The target is adenylate kinase from Enterobacterales.

Target sequence: MIHNTAIHLLGASGSGTTSVGRQLETLSGIRHFDTDNFYWQDSSVPYSHPRPESDRKKLLLEALPESGAWVLSGSLCGWGDFLIPRFNLVIWLRVDQNLRMERLRERETERYGSAIYPGGNMWQKSQIFLNWAEAYDSDVEVSRNAQKHADWLKKIACPVFIISNNDAIEETVNVIMGKLGTYTDNA

Starting minibinder sequence: MDIEELFEKLASASREEVEENYEEWYEILAEKFGEYAKSKDDSSEEFASGAFDRLEELYKKYLESQ

Every structure and outcome here is a computer prediction, with nothing measured in a lab.

Trial 1 makes S39F+E46W, and the variant is predicted to engage the target far less strongly than the start. Binder S39 only grazes target S143 and K148, while binder E46 rests against target Y47 and forms a salt bridge with R111. The variant finds no reliable pose. Lost charge or added bulk could be responsible, and the start remains the working design.

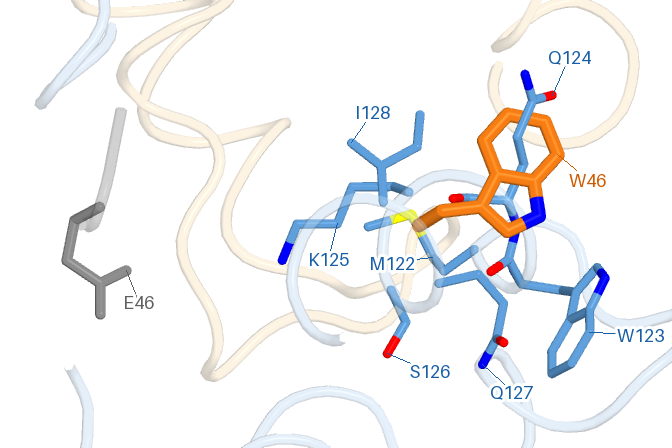
E46W is overlaid on the earlier pose near target M122 to I128, with the old side chain gray, the new one orange and target residues blue. Each close-up shows one of several predicted models, with close polar atoms joined by dashes; a bond that most other predictions lack is treated as absent in the text.

In trial 2, F7R appears to leave the modelled binder far worse at binding. F7, in the binder's first helix, lies against target loop residues S48 and H49. Arginine gives no dependable pose, suggesting that a flexible, charged side chain is a poor replacement for the ring.

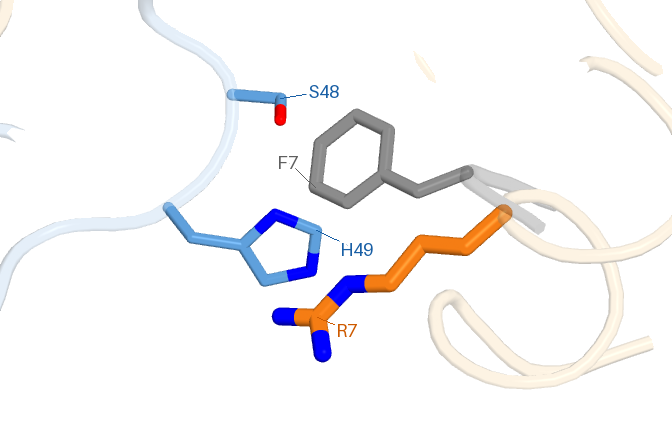
F7R is shown beside target S48 and H49.

Trial 3 tests D42A+E45L, and the predicted verdict is a greatly impaired binder. In the binder's third helix, D42 hydrogen bonds to target S75 and H149. Binder E45 hydrogen bonds to target S13, pairs with R107 and touches F129 and W132. Neither new side chain can make such polar bonds, which may explain why no convincing complex forms.

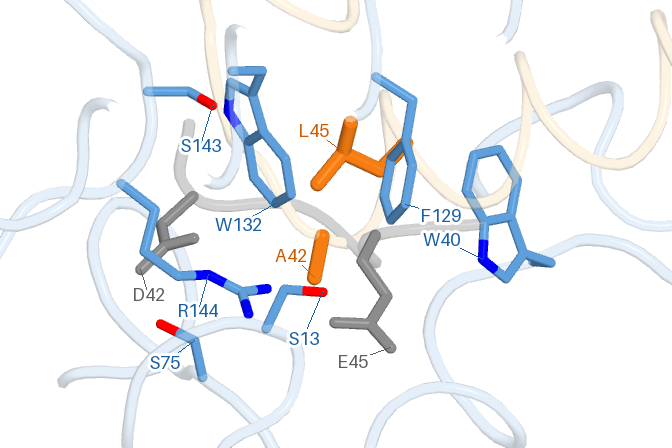
D42A+E45L is overlaid on the earlier pose near target S13, S75, F129, W132 and R144.

Trial 4, S43W+F52W, is expected to bind far more weakly than the working design. Binder S43 meets target Y39, and binder F52 sits against target M122 and K125. With both enlarged, the binder cannot be placed reliably. Crowding is plausible, though either substitution could be the cause.

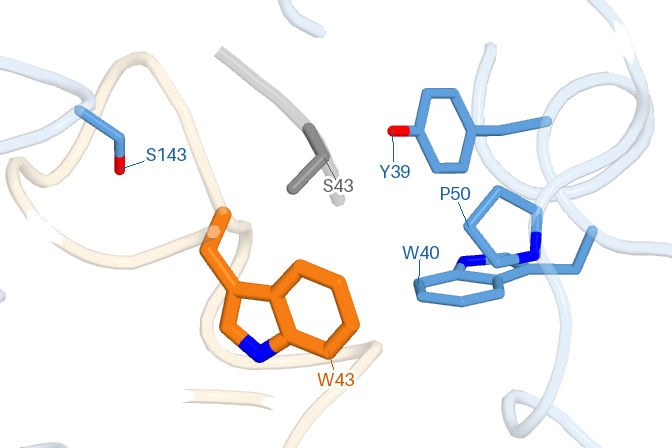
S43W is overlaid on the earlier pose near target Y39, W40, P50 and S143.

In trial 5, D42E leaves predicted binding far worse. The charge is unchanged, yet no trustworthy pose emerges. Binder D42 fits against target C77, S143 and R144 while bonding to S75 and H149, so one extra methylene may push the carboxylate out of position.

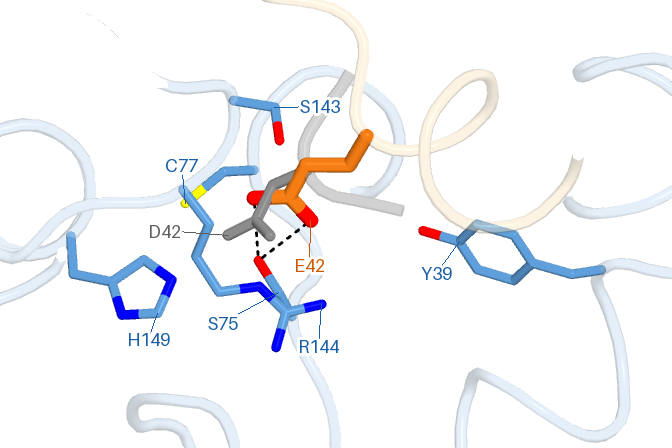
D42E is shown with target S75, C77, S143, R144 and H149.

Trial 6 tests D53V, and the computed verdict is a roughly equivalent binder. Binder D53 forms a salt bridge with target R111 and a hydrogen bond with Y112, whereas valine simply leans on Y112. Binder D41 also loses its hydrogen bond to target Y39. Nonpolar contact may offset these losses, or the bonds may contribute little. The working design keeps D53.

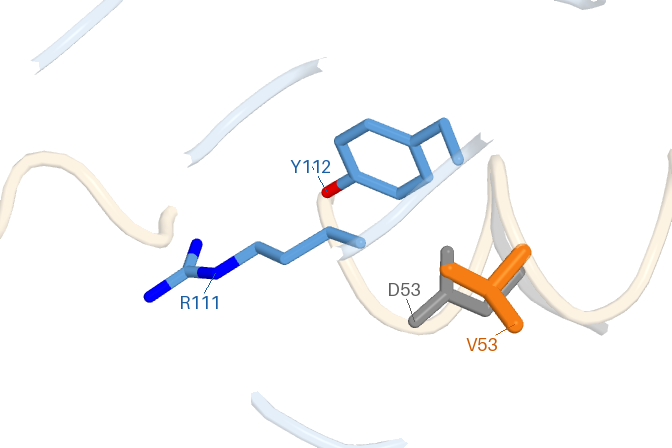
D53V is shown beside target R111 and Y112.

Trial 7 makes E45F+Y59R, which is predicted to engage the target far more strongly. Binder F45 gives up glutamate's polar bonds but stays against target F129 and W132, aromatic neighbors that should suit a phenyl ring. Binder R59 settles against target N121, which tyrosine hardly reached.

The pose also shifts: binder F7 moves from target S48 and H49 to P50, binder A11 meets target S48, and binder D42 gains a hydrogen bond to target S143, while binder D41 loses its bond to target Y39. This trial alone cannot divide the credit, and both substitutions enter the working design.

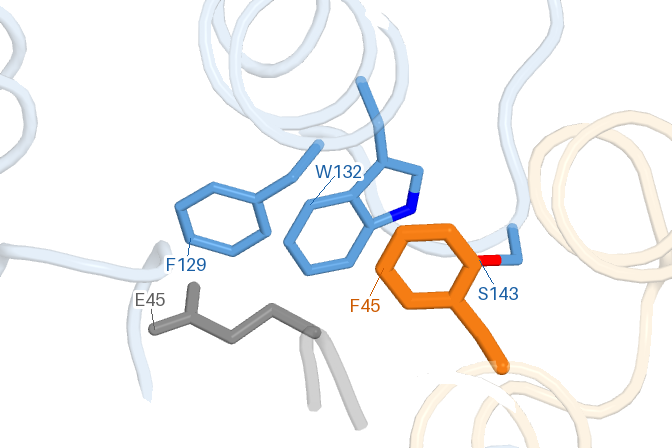
E45F is shown with target F129, W132 and S143, with the old binder overlaid on the new pose.

In trial 8, the reversal R59Y appears to make the modelled binder far worse. Tyrosine holds no steady contact in place of arginine's with target N121. The links from binder A11 to target S48 and from binder D42 to target S143 also go, although binder K38 gains a salt bridge with target D139. Because F45 is still present, this shows that R59 matters in its own right, perhaps by supporting the shifted pose. R59 stays.

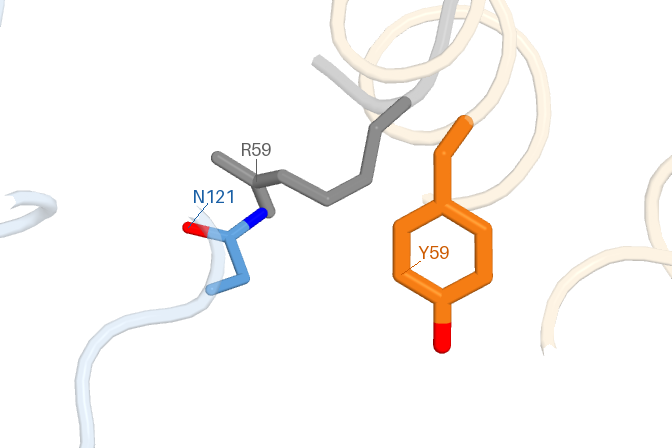
R59Y is shown beside target N121.

Trial 9 tests Y36T+F47W, and the prediction is an impaired binder. Binder position 36 only brushes target S143 with either side chain. Binder F47 nestles among target Y39, W40, P50 and R56, but tryptophan keeps only P50. That lost packing is the likelier cause, though it is not tested alone.

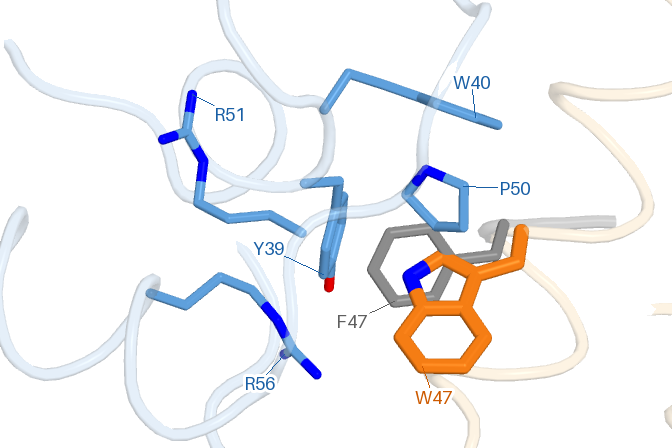
F47W is shown among target Y39, W40, P50, R51 and R56.

Trial 10, Y36M+E57F, is expected to bind less strongly than the working design. Binder M36 remains at the fringe of target S143. Binder F57 lies against target V45, where glutamate only skimmed V45 and P46, and binder A30 gains contact with target Q124. These added contacts do not explain the decline.

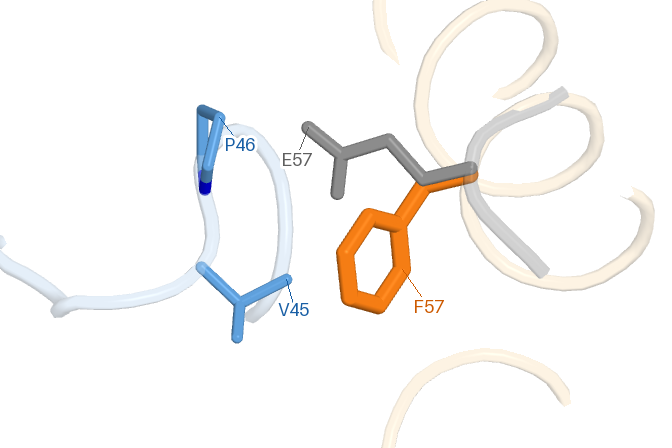
E57F is shown beside target V45 and P46.

In trial 11, D42E+F45L leaves computed binding far worse. Binder E42 keeps the hydrogen bond to target S75 and the salt bridge with R144, but loses the bond to S143. Binder L45 touches target W132 without reaching F129. The pose shifts, and binder A11 leaves target S48. Both substitutions preserve chemical class, suggesting that length and shape matter here.

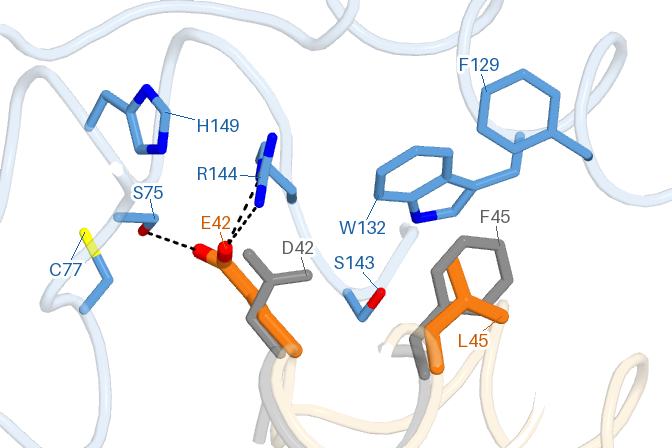
D42E+F45L is shown with target S75, F129, W132, S143 and R144.

Trial 12 tests S43D, and the predicted verdict is an improved binder. Serine merely touches target Y39. Aspartate keeps that contact, adds a hydrogen bond to it and forms a salt bridge with target R56. These gains seem to outweigh the nearby negative charge of target E53. Meanwhile, binder D42 settles against target S143 and loses its bond to S75. S43D joins the working design.

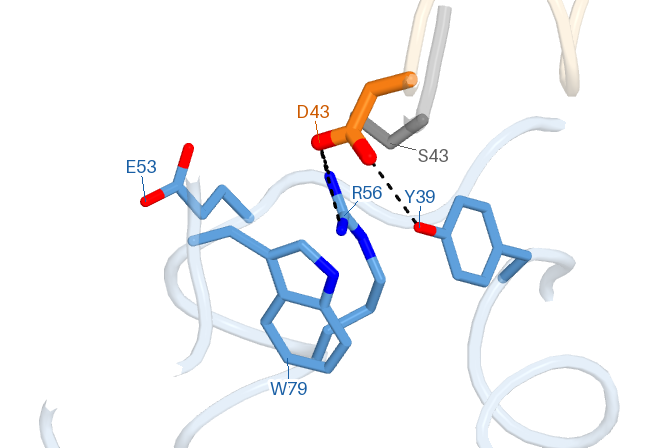
S43D is shown with target Y39, E53, R56 and W79.

Trial 13 makes F52W+R59D, which is predicted to engage the target far less strongly. Binder F52 rests on target K125 and binder R59 on target N121, but the variant has no reliable pose. Losing arginine was costly in trial 8, and F52W was part of trial 4, so either or both may be responsible.

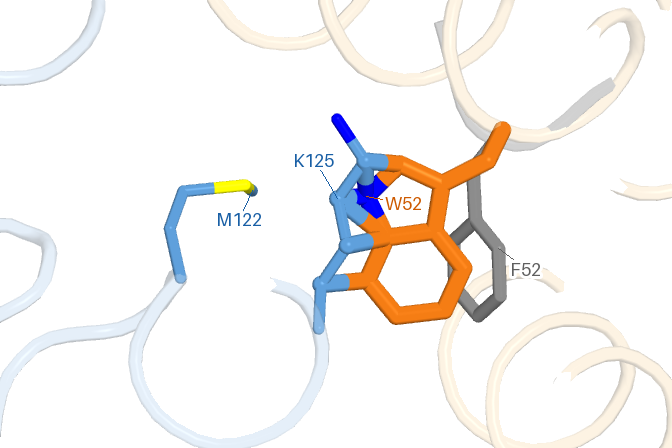
F52W is shown beside target M122 and K125.

In trial 14, G50I appears to leave the modelled binder worse at binding. Binder G50 makes only glancing contact with target W40 and Y47. Isoleucine presses against W40, and binder D42 regains its bond to target S75. The contacts give no clear cause, although a branched side chain may fit poorly where the helix passes close to the target.

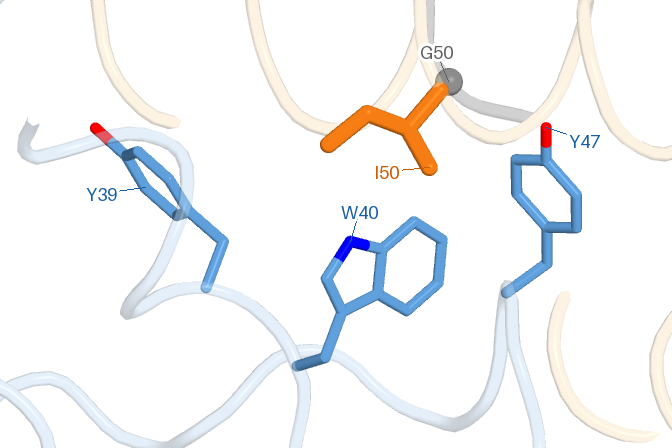
G50I is shown with target Y39, W40 and Y47.

Trial 15 tests Y26T+S49Q, and the computed verdict is a greatly impaired binder. Y26, in the binder's second helix, hydrogen bonds to the backbone of target N121 and lies against N121 and Q124, whereas the shorter threonine scarcely reaches the target. Binder Q49 trades serine's hydrogen bond to target K125 for contact with F129. Nearby, binder D53 loses its packing against target Y112, and binder E56 moves from target M122 to Y112. Either lost hydrogen bond could contribute.

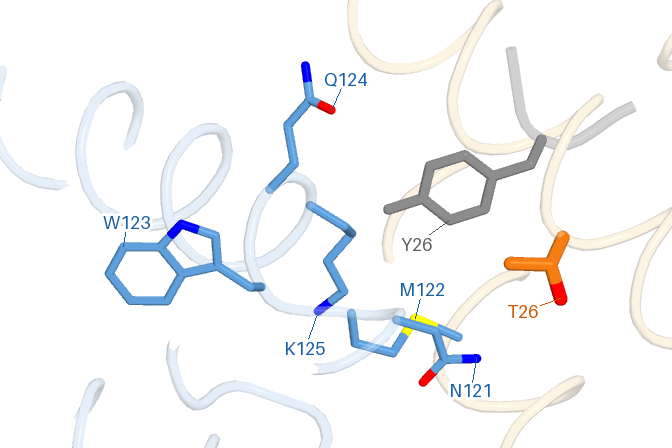
Y26T is shown beside target N121 to K125.

The best design of the series carries S43D+E45F+Y59R. It has a confidently modelled interface and is predicted to bind far better than the start.

Final sequence: MDIEELFEKLASASREEVEENYEEWYEILAEKFGEYAKSKDDDSFEFASGAFDRLEELRKKYLESQ

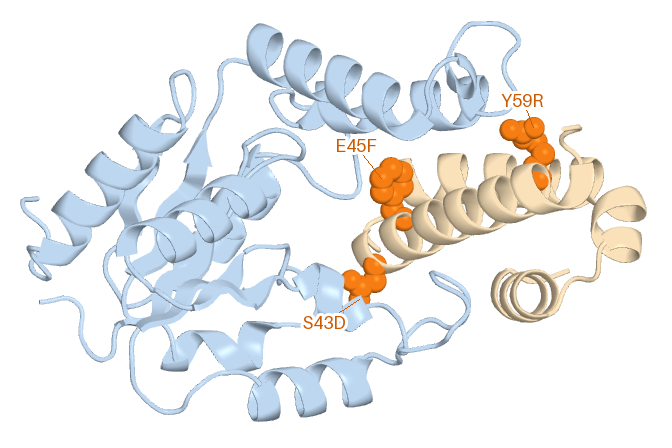
The final complex is shown with the target pale blue, the binder pale orange and the side chains of S43D+E45F+Y59R as orange spheres.

For this target, the predictions favor an interface carried mainly by the binder's third helix. The clearest evidence supports arginine at 59 against target N121, and aspartate at 43 facing target Y39 and R56. A short acidic side chain at 42 suits target S143 and R144, and in the first helix, phenylalanine is preferred to arginine at 7.

Paired substitutions give more tentative support to phenylalanine at 45 against target F129 and W132, at 47 against target Y39, W40 and P50, and at 52 against target K125. The same caution applies to the hydrogen bonds of binder Y26 and S49. Position 53 tolerates valine, at least in the starting design.

The predictions disfavor lengthening binder D42, replacing R59 with tyrosine and putting isoleucine in place of G50, and every variant that adds tryptophan fares worse. Overall, they favor side chains matched in size and charge to their target neighbors over extra bulk.